Side-chain swaps in an antibody Fv against a TrfB repressor domain protein

The target is a TrfB transcriptional repressor domain-containing protein from Burkholderiaceae. Its site is mostly helical, with adjoining loops, and mixes small nonpolar side chains with polar and charged ones.

Target sequence: MADIDALSPALLTEHEFDLAIVGRRFSEGNVALAKIVLCQGTPVIAVANEHGVPRQQLHRVVDSILSAHRAQARIPDNWVRATVVGPPAEVKKFNARMENLLRKLRK

Starting Fv, heavy chain (HC) and light chain (LC): VH: QVQLQQSGADLVRPGASVKLSCTASGFDFTISSIHWVKQRPEQGLEWIGRISIYNGNTKYAPKFQDKATLTADTSSNTAYLQLSSLTSEDTAVYYCGRGALIDSWGQGTTLTVSS VL: DIVMTQSQKLMSTSVGDRVSITCKASQIIDKNVAWYQQKPGQSPKPLIYLASNRHTGVPDRFTGSGSGTDFTLTINNVQSDDLADYFCLQTKSVRRTFGAGTKLELK

This is the structural model for those sequences.
């Protein structure tokens, strides 16, 4: 897996990010910085330097959000992450189908 | 498509003030930062300052501390550079740039200060 | 503030050559340097971030190297389209500082 410090492309969509932080207590500043890293694909060290925050602190926040995402999704090892572009109704249908498939695997 | 669209003053008199704009599209402006850079002919690039949009924090190069003021309006996705007490030394092209990597640049605004 | 020194103001080259443009920081900045290309009448174009990472769309013939205080942008197999000004930028501090630039021209 690519080093977060050399990240390209982004690891999460904004929707996935928003879901991963639901019910968690992150500061607004940490959320904003982590979103730049995970959703815009900017390396941790660049974001940390830009905003004058400890690199290790930001790294831990990013790792926490990624762990939360993985725990919520429970994605099988052989599934892949992809970005889809299309009409909103069709994207919604696609997401629902993937959620249904994942639910079936949990049985 | 990340885009920074600049506008601004063409010709102004010494002693006046001007406010240059930089309108963002194609990314989340509300969590980003905007950098401003000055370029005079044959003198290279000078960093003016940066505004962090989500908390409004600014940082300036010492040379511009009393010259420049950075602001932003999240409702219009627009960052502003205000320059005061203009002199001929302020004649330059001014650029805005996005984020910690400064990985997208506006087209530049030419400012001419002349009597 | 951190001073970035580009000791060569002008470099002459021929198509097909290898050129190396150098930049020296007044203090240790680890790998926190970026490189930009600028042609007359145009905005600067990002080439390299964090010393050695190419931005998307930048040809492989552009490479960045260095750490600490000494940094190099190398252009292999120079093309006529590569004739431009090249600037380094330190990204260690929120207060960014540019090098004075190096102009690359044909012999």
């Amino acid at each position: 897996m690519a080093d977060i410090d050399a990240l390209s492309p982004a690891l999460l969509t904004e929707h996935e990010f928003d879901l991963a932080i639901v019910g968690r207590r992150f500061s607004e500043g940490n959320v904003a910085l982590a979103k730049i890293v995970l959703c815009q694909g900017t390396p941790v060290i660049a974001v940390a330097n830009e905003h004058g925050v400890p690199r290790q602190q930001l790294h831990r926040v990013v790792d926490s959000i990624l762990s939360a995402h993985r725990a919520q999704a429970r994605i099988p090892d052989n599934w892949v992450r992809a970005t889809v572009v299309g009409p909103p109704a069709e994207v919604k249908k696609f997401n629902a189908r993937m959620e249904n498939l994942l639910r079936k695997l949990r049985k | 498509q990340v885009q920074l669209q600049q506008s601004g003053a063409d010709l102004v008199r010494p002693g006046a003030s001007v406010k240059l704009s930089c309108t963002a599209s194609g990314f989340d402006f509300t969590i980003s930062s905007i950098h401003w850079v000055k370029q005079r002919p044959e003198q290279g690039l000078e960093w003016i300052g940066r505004i962090s949009i989500y908390n409004g924090n600014t940082k300036y190069a010492p040379k511009f501390q009393d010259k420049a003021t950075l602001t932003a309006d999240t409702s219009s996705n627009t960052a502003y550079l205000q320059l005061s007490s203009l002199t001929s030394e302020d004649t330059a092209v001014y650029y805005c740039g996005r984020g910690a990597l400064i990985d997208s640049w506006g087209q530049g605004t030419t400012l001419t200060v002349s009597s | 503030d951190i001073v970035m020194t580009q000791s060569q103001k002008l470099m002459s080259t021929s198509v097909g050559d290898r050129v190396s443009i150098t930049c020296k920081a007044s203090q240790i900045i680890d790998k926190n340097v970026a490189w930009y290309q600028q042609k007359p009448g145009q905005s600067p174009k990002p080439l390299i971030y964090l010393a050695s990472n190419r931005h998307t769309g930048v040809p492989d013939r552009f490479t960045g190297s260095g750490s600490g205080t000494d940094f190099t942008l190398t252009i292999n197999n120079v093309q006529s389209d590569d004739l431009a000004d090249y600037f380094c930028l330190q990204t260690k501090s929120v207060r960014r500082t540019f090098g004075a630039g190096t102009k690359l021209e044909l012999k």

Residues are numbered sequentially along each chain, and those without HC or LC belong to the target. All structures and binding changes here were computed, not measured. Each variant was built on the best design so far, called the working design, and compared with it.

The first variant had leucine in place of HC Ser52 and glutamine in place of LC Val94, and its predicted interaction gained strength. In CDR-H2, the serine had only grazed His51, whereas leucine packed against both Glu50 and His51. In CDR-L3, valine had rested on Glu50, while glutamine lightly brushed Asn49 through Gly52. HC Leu101 also gained packing on Ala46, and HC Arg50 lost its packing on Glu50. Leucine's larger surface may have helped, but neither swap was tested alone. Both entered the working design.

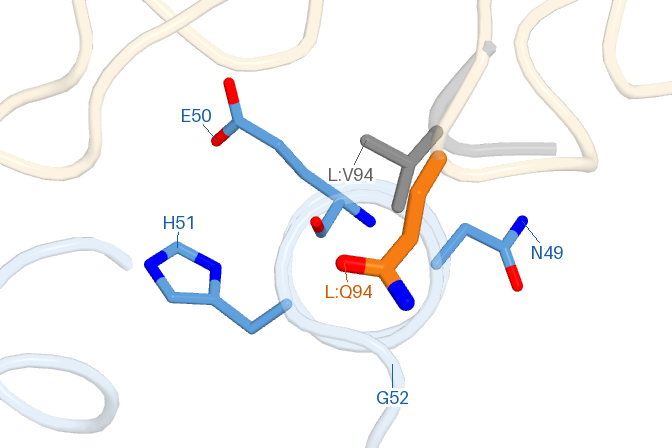
Glutamine (orange) in place of LC Val94 (gray), with the target's Asn49, Glu50, His51 and Gly52 (blue). These views use one predicted model apiece and draw its polar contacts as dashes; the description keeps to bonds found in a majority of the models.

With valine in place of HC Ile31, the modelled hold on the target loosened sharply. This CDR-H1 isoleucine had nestled against Ala32, Lys35, Ile36 and Gln40, and the variant could not be placed reliably. Valine is one carbon shorter, but that hardly explains so large a drop.

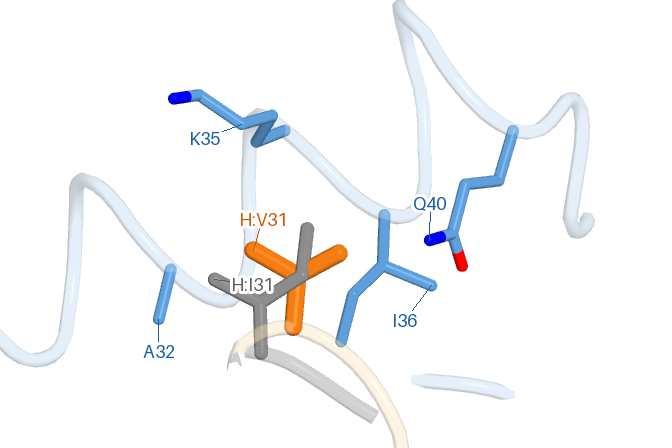
Valine in place of HC Ile31, overlaid on the earlier pose near Ala32, Lys35, Ile36 and Gln40.

Arginine in place of HC Ile31, with glutamine in place of HC Arg98, was predicted to be strongly unfavorable. No dependable binding arrangement emerged. A long cation would probably suit the patch beside Lys35 poorly. HC Arg98, in CDR-H3, had made no lasting target contact, but its swap could have contributed.

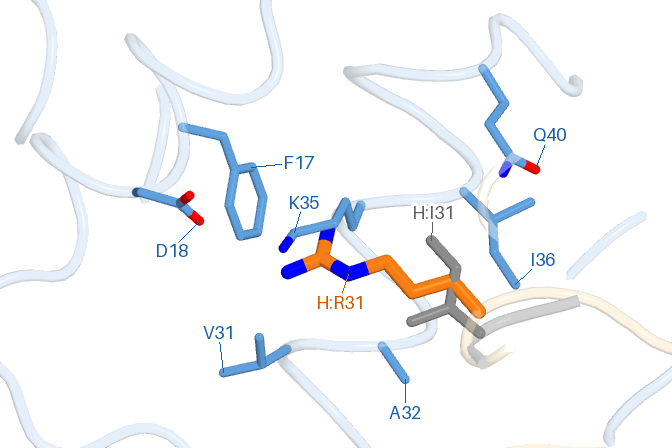
Arginine in place of HC Ile31, overlaid near Ala32, Lys35, Ile36 and Gln40.

The variant with arginine in place of HC Ser33 lost much of the working design's predicted strength. The CDR-H1 serine had hydrogen-bonded to Glu50. Arginine can pair with glutamate, yet the complex became uncertain, suggesting too little room for it.

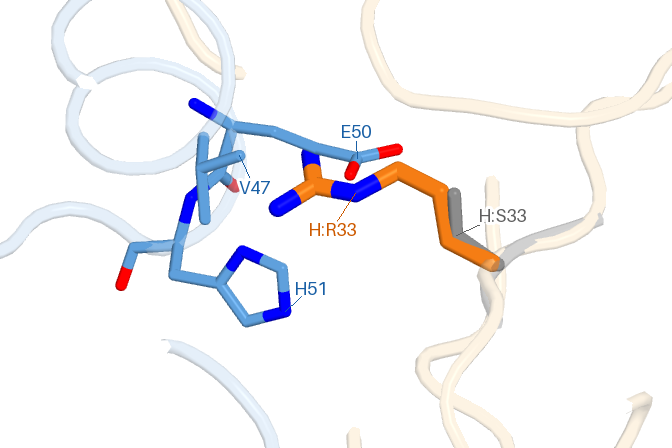
Arginine in place of HC Ser33, overlaid near Val47, Glu50 and His51.

With serine in place of HC Tyr54, the computed grip slackened greatly, leaving no clear pose. The CDR-H2 ring had lain against Gly29, Ala32 and His51. Glycine and alanine leave a shallow helix surface that serine was probably too small to cover.

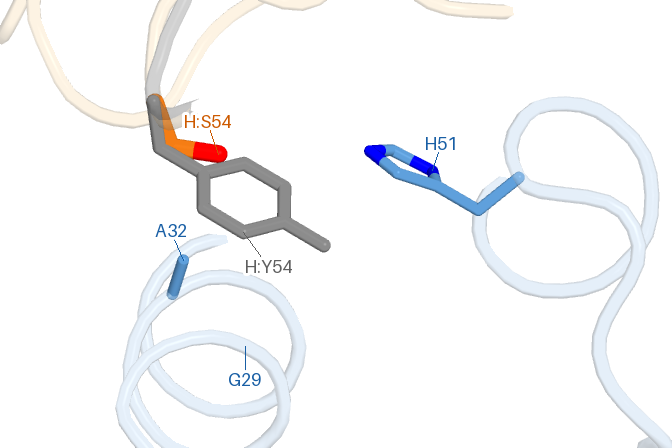
Serine in place of HC Tyr54, overlaid near Gly29, Ala32 and His51.

For leucine in place of HC Ile31, the prediction was very unfavorable, and the Fv had no settled position. Leucine matches isoleucine in size but branches farther from the backbone, so shape may matter against Ala32 and Ile36.

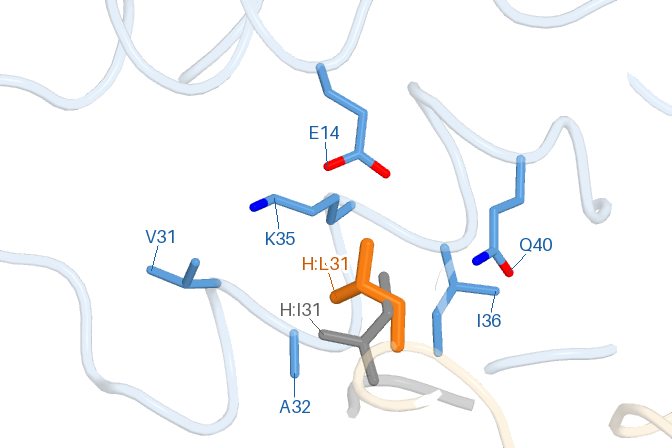
Leucine in place of HC Ile31, overlaid near Ala32, Lys35, Ile36 and Gln40.

Tyrosine in place of HC Ser33 left the predicted interaction far weaker, with its geometry unresolved. Tyrosine retains a hydroxyl, but at the end of a bulky ring, probably too far out to reproduce serine's bond to Glu50.

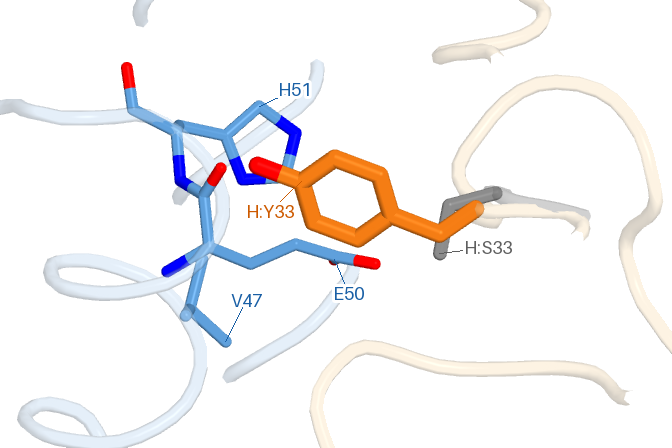
Tyrosine in place of HC Ser33, overlaid near Val47, Glu50 and His51.

With isoleucine in place of LC Asn32, the modelled hold loosened drastically, and no trustworthy complex resulted. The CDR-L1 asparagine had hydrogen-bonded to the target's Asn49. A hydrocarbon side chain cannot do that, which plausibly accounts for the loss.

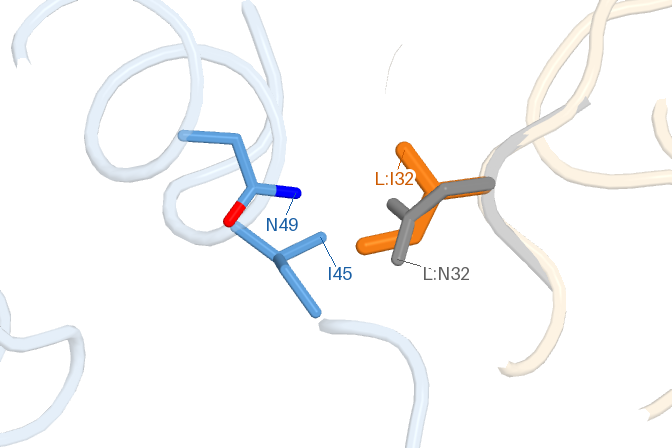
Isoleucine in place of LC Asn32, overlaid near Ile45 and Asn49.

Phenylalanine in place of HC Leu101, with tyrosine in place of LC Asn53, was computed to be highly unfavorable. The CDR-H3 leucine had packed on Ala46, while the CDR-L2 asparagine had skimmed Ala6 and Leu7. Either ring might have crowded the interface, and the uncertain structure could not show which.

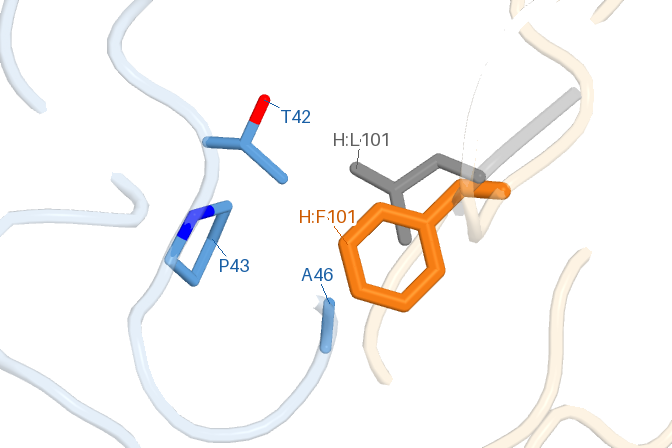
Phenylalanine in place of HC Leu101, overlaid near Thr42, Pro43 and Ala46.

The interaction made with lysine in place of HC Tyr54 was predicted to be much weaker, and its pose was unreliable. Lysine is long, but flexible and charged, and presumably could not match a flat ring over Gly29 and Ala32.

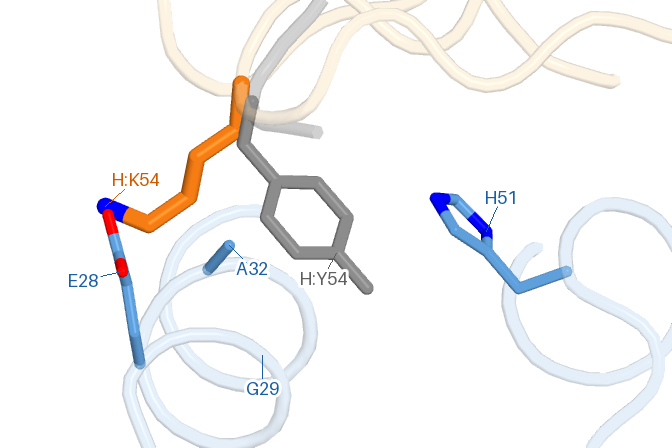
Lysine in place of HC Tyr54, overlaid near Glu28, Gly29, Ala32 and His51.

With histidines in place of HC Gly99 and HC Ala100, the expected hold fell steeply. In CDR-H3, the glycine had just reached Glu50, and the alanine had sat against Ala46 and Glu50. No convincing placement remained, perhaps because one or both rings overfilled this space.

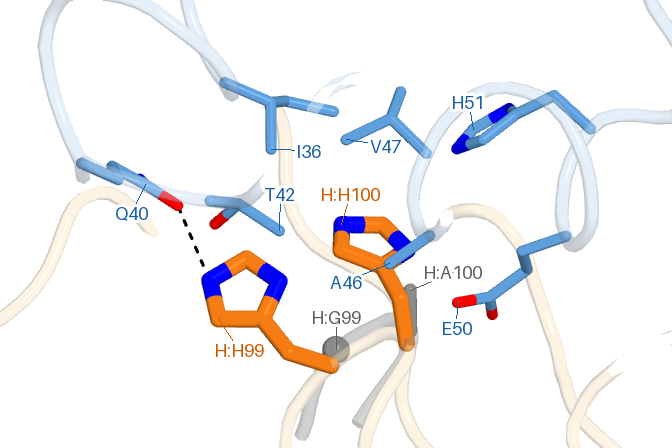
Histidines in place of HC Gly99 and HC Ala100, with Ala46, Val47, Glu50 and His51 among the target residues shown.

Leucine in place of HC Ser33 drew a strongly unfavorable prediction, again without a firm pose. It adds bulk and cannot hydrogen-bond to Glu50. Together with arginine and tyrosine, it suggested that this position needs a small polar side chain.

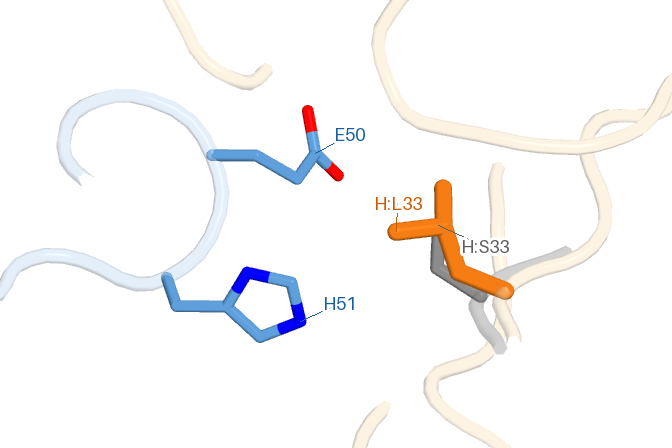
Leucine in place of HC Ser33, beside Glu50 and His51.

The variant with glycine in place of LC Ser93 lost a great deal of computed strength, and its orientation was doubtful. The serine had no consistent target contact, so contacts do not explain this. Glycine may have made CDR-L3 too flexible.

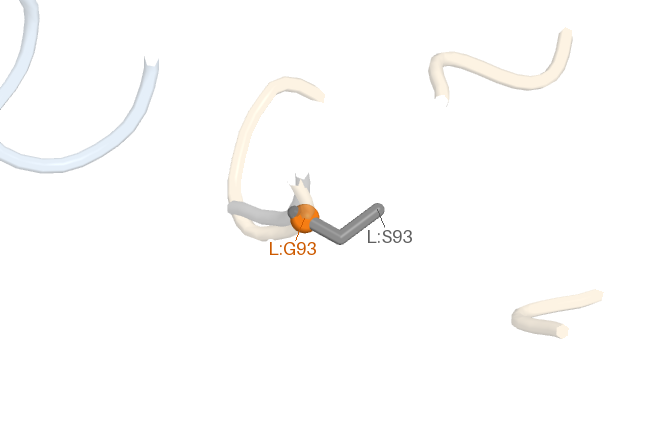
Glycine in place of LC Ser93, overlaid on the earlier pose, with no target residue near enough to draw.

With asparagine in place of HC Asp28 and valine in place of HC Ile31, the predicted hold tightened. The CDR-H1 aspartate had sat close to Glu14, one negative charge facing another. Neutral asparagine instead packed against Glu14 and hydrogen-bonded to it, while its backbone bonded to Gln40. Valine kept the packing on Ala32, Lys35 and Ile36, though not on Gln40. Because valine alone had fared badly in the same working design, asparagine made the difference, probably by turning repulsion into attraction. Both swaps were carried forward.

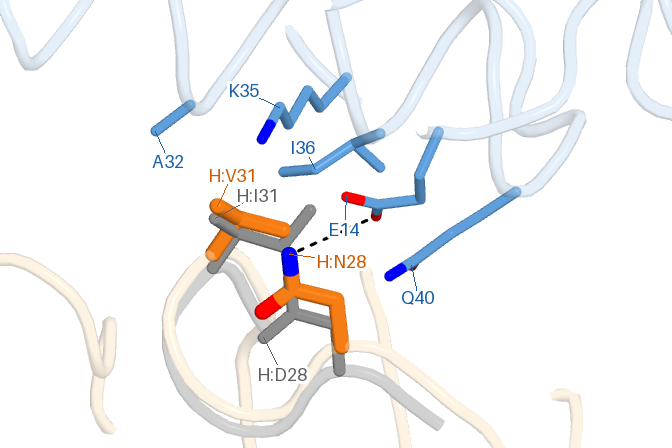
Asparagine in place of HC Asp28 and valine in place of HC Ile31, with Glu14, Ala32, Lys35, Ile36 and Gln40.

Phenylalanine in place of HC Tyr54 was predicted to be favorable. The ring still covered Gly29 and Ala32 and now also lay against Glu28, although HC Leu101 lost its packing on Thr42. Set beside serine and lysine, this implied that the ring mattered and the hydroxyl was dispensable. The swap joined the working design.

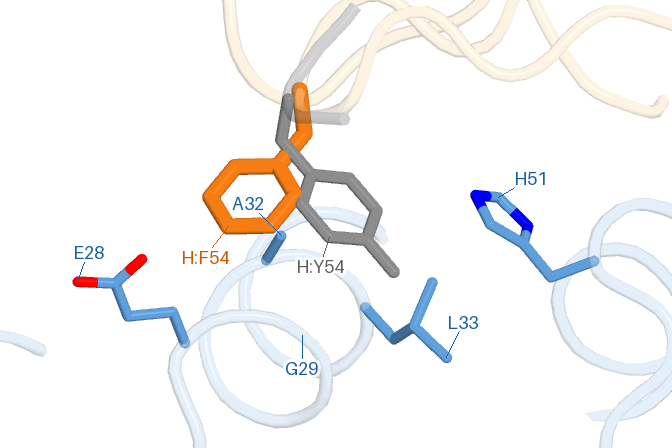
Phenylalanine in place of HC Tyr54, with Glu28, Gly29, Ala32, Leu33 and His51.

The variant with lysine in place of HC Val31 and isoleucine in place of HC Leu101 was far weaker in predicted binding and had no credible pose. Valine had fitted against Ala32, Lys35 and Ile36, and leucine against Pro43 and Ala46. A positive charge near Lys35 or altered branching in CDR-H3 could have been responsible.

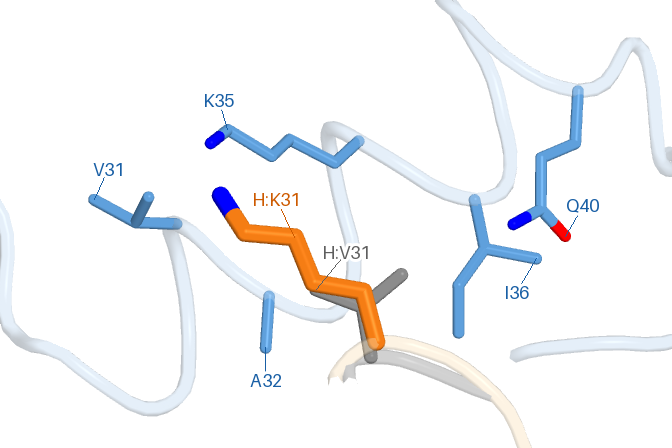
Lysine in place of HC Val31, overlaid near Ala32, Lys35, Ile36 and Gln40.

The best design overall carried HC Asn28, HC Val31, HC Leu52, HC Phe54 and LC Gln94. It was predicted to bind far better than the start, with moderate confidence in the modelled interface.

Final Fv: VH: QVQLQQSGADLVRPGASVKLSCTASGFNFTVSSIHWVKQRPEQGLEWIGRILIFNGNTKYAPKFQDKATLTADTSSNTAYLQLSSLTSEDTAVYYCGRGALIDSWGQGTTLTVSS VL: DIVMTQSQKLMSTSVGDRVSITCKASQIIDKNVAWYQQKPGQSPKPLIYLASNRHTGVPDRFTGSGSGTDFTLTINNVQSDDLADYFCLQTKSQRRTFGAGTKLELK

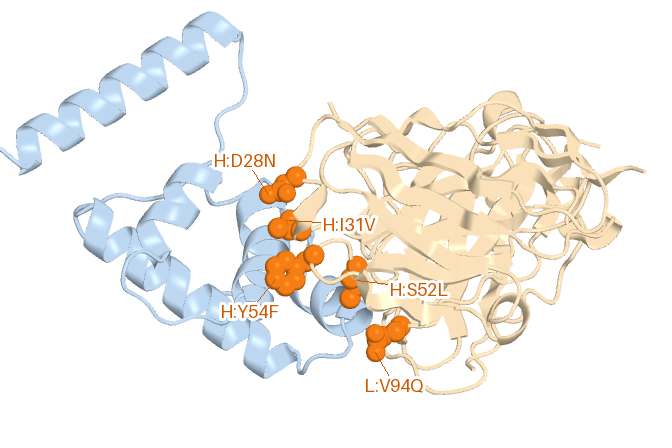
The final complex, with the target pale blue, the binder pale orange and the changed side chains as orange spheres.

For this target, the predictions favor a neutral hydrogen-bonding side chain at HC 28 facing Glu14, and a nonpolar aromatic ring at HC 54 over Gly29 and Ala32. HC 31 appears to need a compact hydrophobic residue branched near the backbone, with valine succeeding only alongside HC Asn28. Around Glu50, they favor keeping the hydrogen bonds from HC Ser33, HC His35 and HC Arg50, and the small HC Gly99 and HC Ala100. They also support LC Asn32 opposite Asn49, HC Leu101 against Pro43 and Ala46, and the pairing of HC Leu52 with LC Gln94 near His51.

They argue against a negative charge beside Glu14, bulk at HC 33, loss of the ring at HC 54 and glycine at LC 93. Long cations at HC 31 also look unpromising, though they were tried only with other swaps.